Our target is MJ1304, a putative toxin from Methanocaldococcus jannaschii. The site combines strands bearing exposed aromatic side chains with neighbouring helices and loops, and it is rich in acidic residues.

Here is the target sequence: MEDSGFNIKYAKLFIKRAEEDLEVAKVLLKTNHYPDSVYHSQQCVEKAVKAVLILNGIIFRRHVVSGVFRNVIYEMKIEDSWKEKLLNLIPKIESLEEHWVMPRYPEPYFGELWNPLEEYTKEDAEECLKDAENVLEVIKDFLKEKYGLKQI

We began with this 84-residue minibinder: MRLEELKRLSPEEQERVMRETVRRLERFAERTGLSGAVKRYVNFQLRALRRAIPTISAEVFIEQARLFDEMIRTMRRRRLSRQQ

Predicted structure:
Amino acid sequence: MEDSGFNIKYAKLFIKRAEEDLEVAKVLLKTNHYPDSVYHSQQCVEKAVKAVLILNGIIFRRHVVSGVFRNVIYEMKIEDSWKEKLLNLIPKIESLEEHWVMPRYPEPYFGELWNPLEEYTKEDAEECLKDAENVLEVIKDFLKEKYGLKQI
Amino acid sequence: MRLEELKRLSPEEQERVMRETVRRLERFAERTGLSGAVKRYVNFQLRALRRAIPTISAEVFIEQARLFDEMIRTMRRRRLSRQQ
């Protein structure tokens, strides 16, 4: 039994939330809030990937999504050219996943403190934003072409 | 090195082994080609671990070294996959 209409609506909401994260990341970069910008770039990519997972019947509640995304790509019945395009996103997704924790919290380690406010630079935030933009753009194009999500 | 082997050594030899282990981890991290905030995070942890050697137990050191090695291996795997 197929719930494609519900999953399409659900995936669209994830894409809308991803777009919000990207816009917020841009504003934070422009106002010199670099670790916060990085966090929202990571959130954009996580949600974009989860939209694809939803359309393939997977509700994934973890922040590290690159492994399951890779598996879904291999199992999807789509052209090799699209599989290649999606697989090419995985290094960017993995890179952004490294930023799930580091920008959000100060961290003690053997009497020393990691301080994200001092450690994240404009260049870090710019690189993360560029990667998030690319991942979101490719995923949106994929969803429009293969799942009929024309209004995204 | 196993915890049991490290604990059999004199305190002086334990410290020497710990410092050599941290040096190997530092070289491994450097060869992995980390950049930006990720590189600074890894360097933060390695520096803190190195400075802690005189004050931490063999048990704590071995576990931290193992966890750090696993983290670097994960980061390396991710970078190698980018070469495809």

The binder's third helix lay across target Tyr109, Phe110 and Trp114, while its fourth reached toward target Pro91 and Glu98. Every structure and effect on binding I describe came from computation, not experiment. Each round was compared with the best design so far, which I call the parent sequence.

## Round 1: Tyr41Phe and Ala48Val

Both mutations fell in the binder's third helix. Tyr41 rested against target Met102, Glu107 and Trp114 and hydrogen-bonded to Glu107, while Ala48 sat against target Tyr109 and Glu112.

Together, Tyr41Phe and Ala48Val were predicted to strongly disfavor binding. No reliable pose emerged, so I can only suggest that the missing hydroxyl, crowding by valine, or both were responsible.

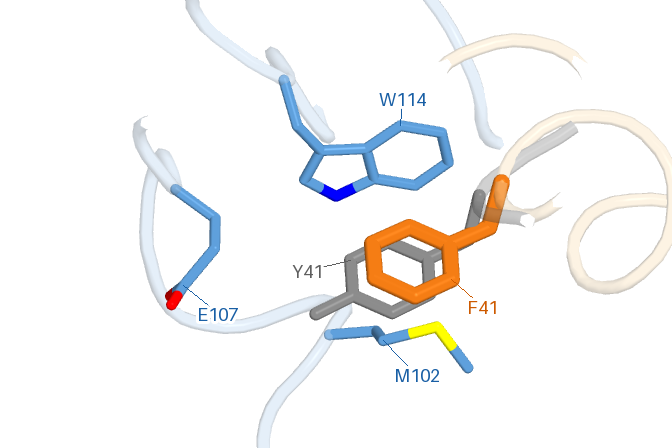
Tyr41Phe, with the old side chain in gray, the new one in orange, and target Met102, Glu107 and Trp114 in blue. Dashes in these pictures mark polar contacts in a single prediction; the text follows the consensus of the predictions, so the two can differ.

## Round 2: Gln45Ile

Gln45, also in the binder's third helix, leaned on target Tyr109. Edited by Gln45Ile, the binder was expected to bind about as strongly, and the parent sequence stayed. Isoleucine still met Tyr109, so a greasier side chain apparently added little there.

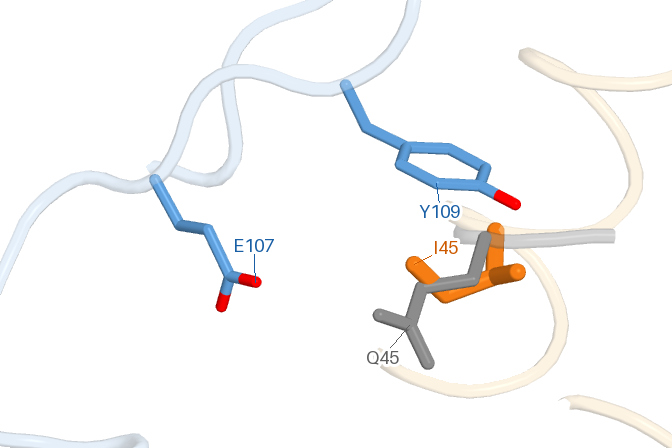
Gln45Ile beside target Glu107 and Tyr109.

## Round 3: Ser81His

Near the end of the fourth helix, binder Ser81 only grazed target Glu94. Given Ser81His, the binder was predicted to bind much as before, and the mutation was not kept. Histidine reached target Pro91, and binder Arg78 gained a salt bridge to Glu94, seemingly for no net benefit.

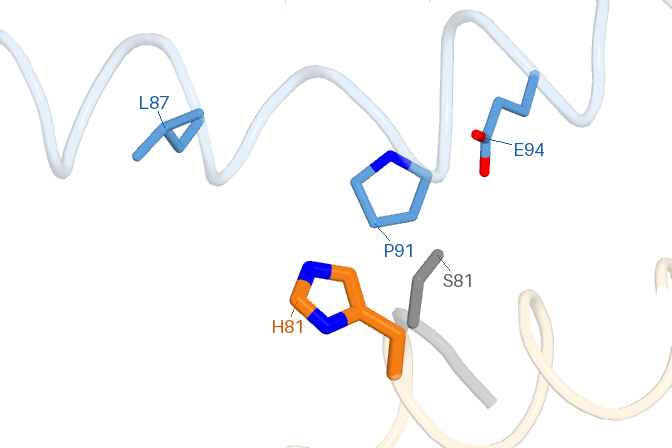
Ser81His with target Leu87, Pro91 and Glu94.

## Round 4: Ala37Asn

Binder Ala37, in the third helix, nestled against target Tyr120, its backbone hydrogen-bonded to target Asp124. Ala37Asn was computed to disfavor binding severely and was dropped. The binder could no longer be placed with confidence. Probably so close an approach left no room for a larger, polar side chain.

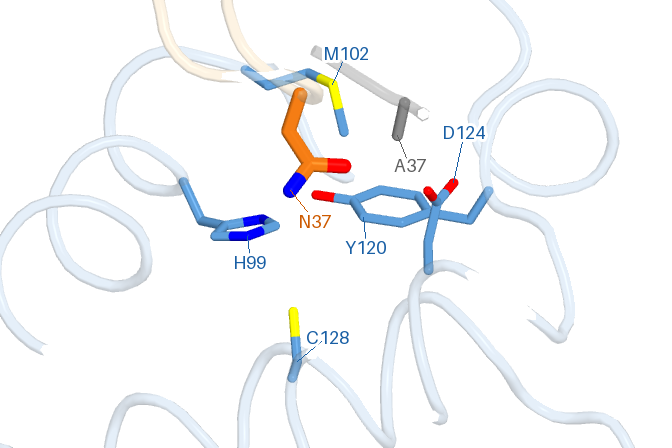
Ala37Asn among target His99, Met102, Tyr120, Asp124 and Cys128.

## Round 5: Gln45Lys

This round returned to binder Gln45, the neighbour of target Tyr109. With Gln45Lys, the binder was predicted to bind far more strongly, and this became the parent sequence.

Lysine kept the contact with Tyr109 and added a salt bridge to target Glu107. Its long hydrocarbon stem can lie along a ring while its charged tip reaches an acid. Since isoleucine had offered packing alone without benefit, the charge likely made the difference.

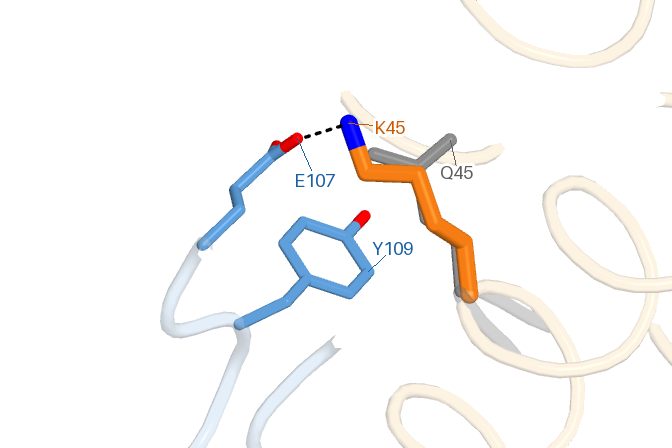
Gln45Lys beside target Glu107 and Tyr109.

## Round 6: Tyr41Leu, Ala52Leu and Gln64Trp

Binder Tyr41, as we saw, met target Met102, Glu107 and Trp114. Ala52, farther along that helix, touched target Phe110. Gln64, in the fourth helix, lay against target Tyr109 and Phe110 and hydrogen-bonded to the tyrosine.

Given Tyr41Leu, Ala52Leu and Gln64Trp, the binder was expected to bind far worse, and none was kept. There was no trustworthy pose to inspect. Lost hydrogen bonds and excess bulk around Phe110 are both plausible causes.

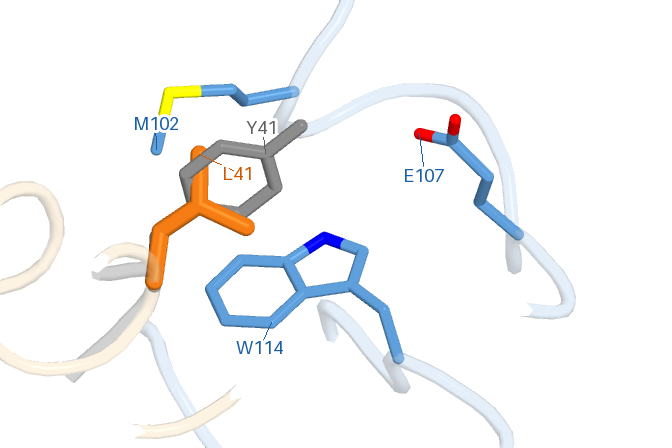
Tyr41Leu with target Met102, Glu107 and Trp114.

## Round 7: Phe68Leu, Arg77Gln and Arg82Ala

All three lay in the binder's fourth helix. Phe68 touched target Tyr109, Arg77 had no lasting contact, and Arg82 rested on target Pro91 while forming a salt bridge with target Asp131.

Phe68Leu, Arg77Gln and Arg82Ala together were predicted to favor binding, and all entered the parent sequence. Leucine only brushed Tyr109, glutamine stayed clear of the target, and alanine kept Pro91 but lost the salt bridge. These contacts do not explain the gain, and I cannot credit any one mutation.

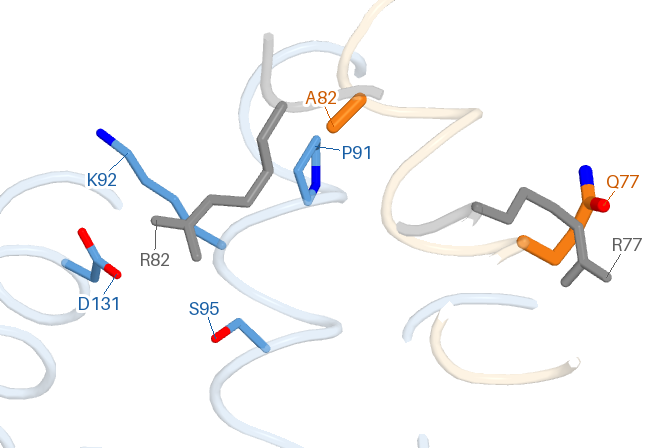
Arg82Ala and Arg77Gln, with target Pro91, Lys92, Ser95 and Asp131.

## Round 8: Ser35Arg

Ser35 sat in a binder loop without a regular partner on the target. After Ser35Arg, predicted binding was about as strong, so the parent sequence stood. Arginine formed a salt bridge with target Glu127, but the one between binder Arg79 and target Glu98 disappeared. Perhaps gain and loss cancelled.

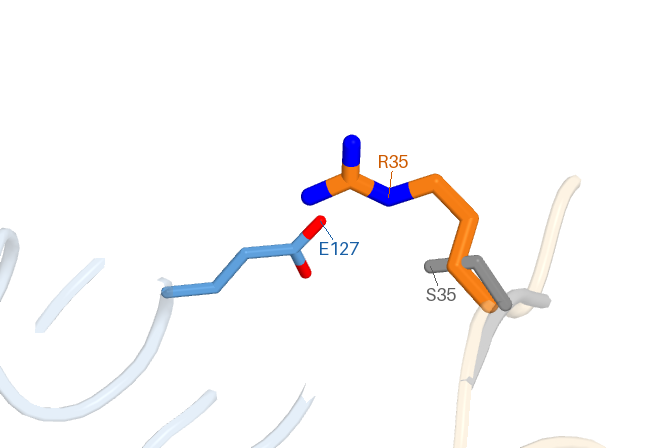
Ser35Arg near target Glu127.

## Round 9: Ser35Arg and Ser81Asn

The same loop mutation came next with a change at binder Ser81, which now lightly touched target Arg70. Given Ser35Arg and Ser81Asn, the binder was expected to bind much the same, and neither was retained. The same exchange of salt bridges occurred, and asparagine merely skimmed target Arg70, Pro91 and Glu94, apparently adding little.

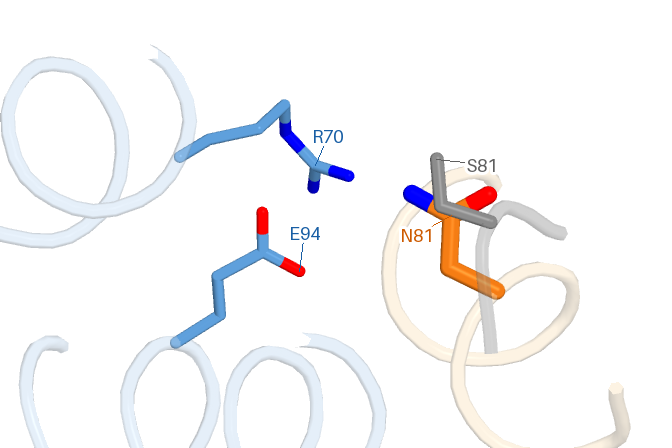
Ser81Asn with target Arg70 and Glu94.

## Round 10: Tyr41Phe

Here binder Tyr41 changed alone, losing the hydroxyl that bonded to target Glu107. Tyr41Phe was predicted to disfavor binding, and tyrosine stayed.

The ring still sat against target Met102, Glu107 and Trp114, but the hydrogen bond was gone, as was binder Arg79's bridge to target Glu98. I infer that this position benefited from the hydroxyl, beyond what the ring supplied.

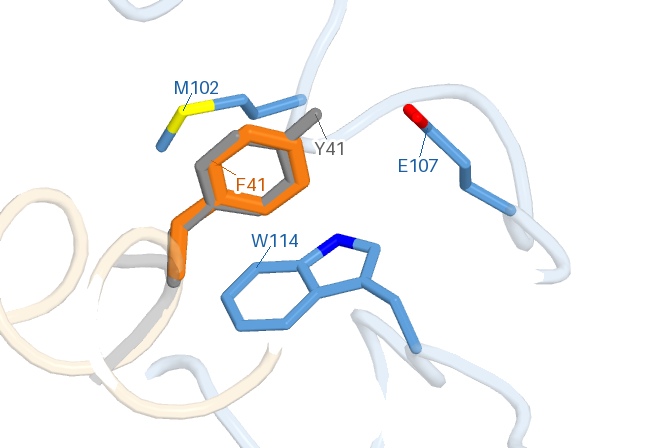
Tyr41Phe against target Met102, Glu107 and Trp114.

## Round 11: Lys39Arg and Ala82Arg

Binder Lys39, in the third helix, made no consistent contact, while Ala82 touched target Pro91. Edited by Lys39Arg and Ala82Arg, the binder was expected to bind less strongly, and both were set aside.

Arg39 remained unengaged. Arg82 moved from Pro91 to target Lys92 and formed salt bridges with target Glu127 and Asp131, while binder Arg79 lost its bridge to target Glu98. Alongside round 7, this suggests that alanine suited position 82 better, though neither round isolated it.

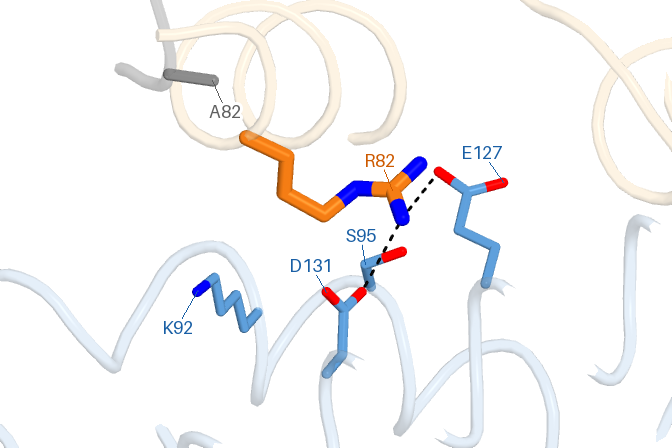
Ala82Arg, with the old binder laid onto the new pose, near target Lys92, Ser95, Glu127 and Asp131.

## Round 12: Arg31Glu and Ser81Asn

Arg31, in the binder's second helix, had no stable contact with the target, and binder Ser81 just reached target Arg70. Given Arg31Glu and Ser81Asn, the binder was predicted to bind slightly better, and this became the parent sequence. Neither new residue engaged the target steadily, so the contacts leave this small gain unexplained.

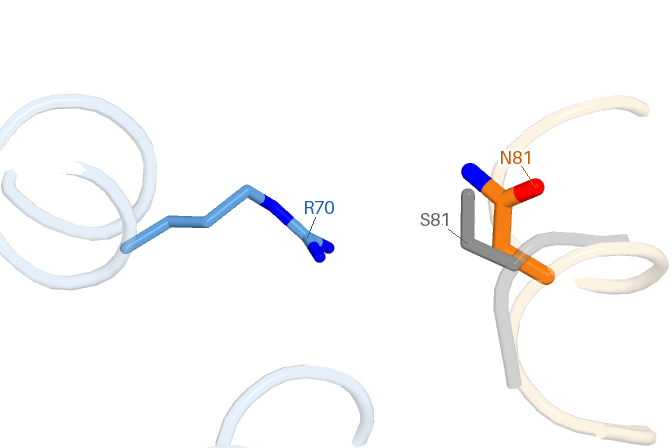
Ser81Asn with target Arg70.

## Round 13: Phe44Ile and Met75Lys

Binder Phe44, in the third helix, lay among target Tyr109, Glu112, Leu113 and Trp114. Met75, in the fourth, hardly touched target Glu98. Phe44Ile with Met75Lys was computed to disfavor binding, and the parent sequence held.

Isoleucine kept Trp114 and reached target Glu119, but gave up the ring's other partners. Lysine paired with Glu98 while binder Arg79 let go of it. The likeliest cost was the lost aromatic packing, although the mutations were not separated.

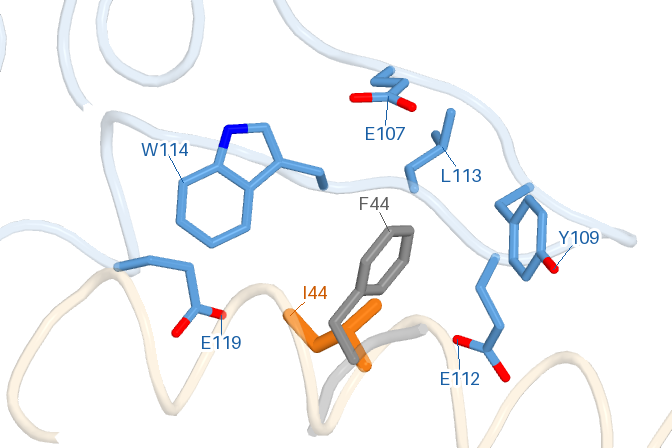
Phe44Ile among target Glu107, Tyr109, Glu112, Leu113, Trp114 and Glu119.

## Round 14: Val38Gly and Thr74Ile

Binder Val38, in the third helix, made light contact with target Glu98, His99 and Met102. Thr74, in the fourth, had no persistent partner. With Val38Gly and Thr74Ile, the binder was predicted to bind far less strongly, and neither was kept.

Glycine only grazed Met102, and isoleucine stayed off the target. Contacts along the fourth helix shifted, with binder Arg79 losing target Glu98 and binder Ala82 losing target Pro91. Glycine may have loosened its helix or left a gap, but I cannot rule out an effect of Thr74Ile.

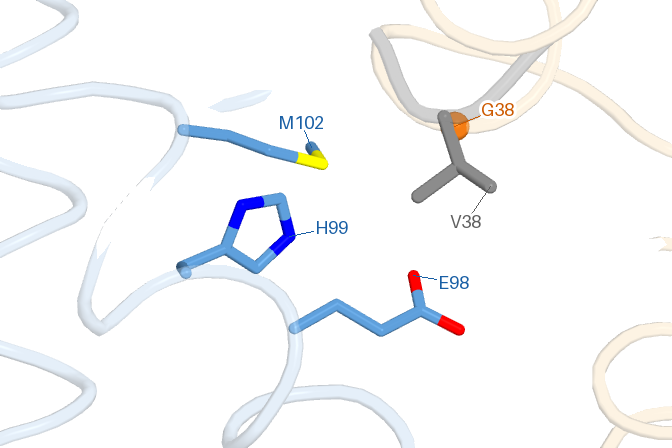
Val38Gly with target Glu98, His99 and Met102.

## What this target wants

The best design came from round 12 and carried Arg31Glu, Gln45Lys, Phe68Leu, Arg77Gln, Ser81Asn and Arg82Ala. Its interface was modelled with confidence, and its predicted binding was far better than that of the starting design.

Here is its sequence: MRLEELKRLSPEEQERVMRETVRRLERFAEETGLSGAVKRYVNFKLRALRRAIPTISAEVFIEQARLLDEMIRTMRQRRLNAQQ

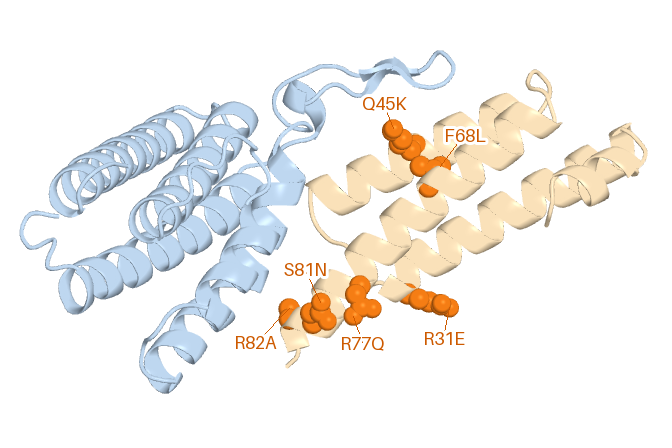
The final complex, with the target in pale blue, the binder in pale orange, and side chains that differ from the start as orange spheres.

So what did the predictions favor? At the centre, they favored a tyrosine at binder position 41 and a lysine at 45, both engaging target Glu107, and probably a phenylalanine at 44 to span target Tyr109 and Trp114. Binder Leu49, Ala52, Ile56 and Val60 gave target Phe110 a nonpolar surround, and binder Gln64 hydrogen-bonded to target Tyr109.

Around that centre, binder arginines met the target's acids: Arg40 paired with Glu119 and Asp124, Arg47 and Arg51 with Glu112, and Arg78 and Arg79 with Glu98. None of these was mutated, and extra salt bridges at the rim brought no predicted gain.

Finally, the predictions favored keeping binder position 37 small and avoiding loss of the hydroxyl at 41. More tentatively, because those mutations came in groups, they favored alanine at 82 and argued against glycine at 38 or added bulk at 48, 52 and 64.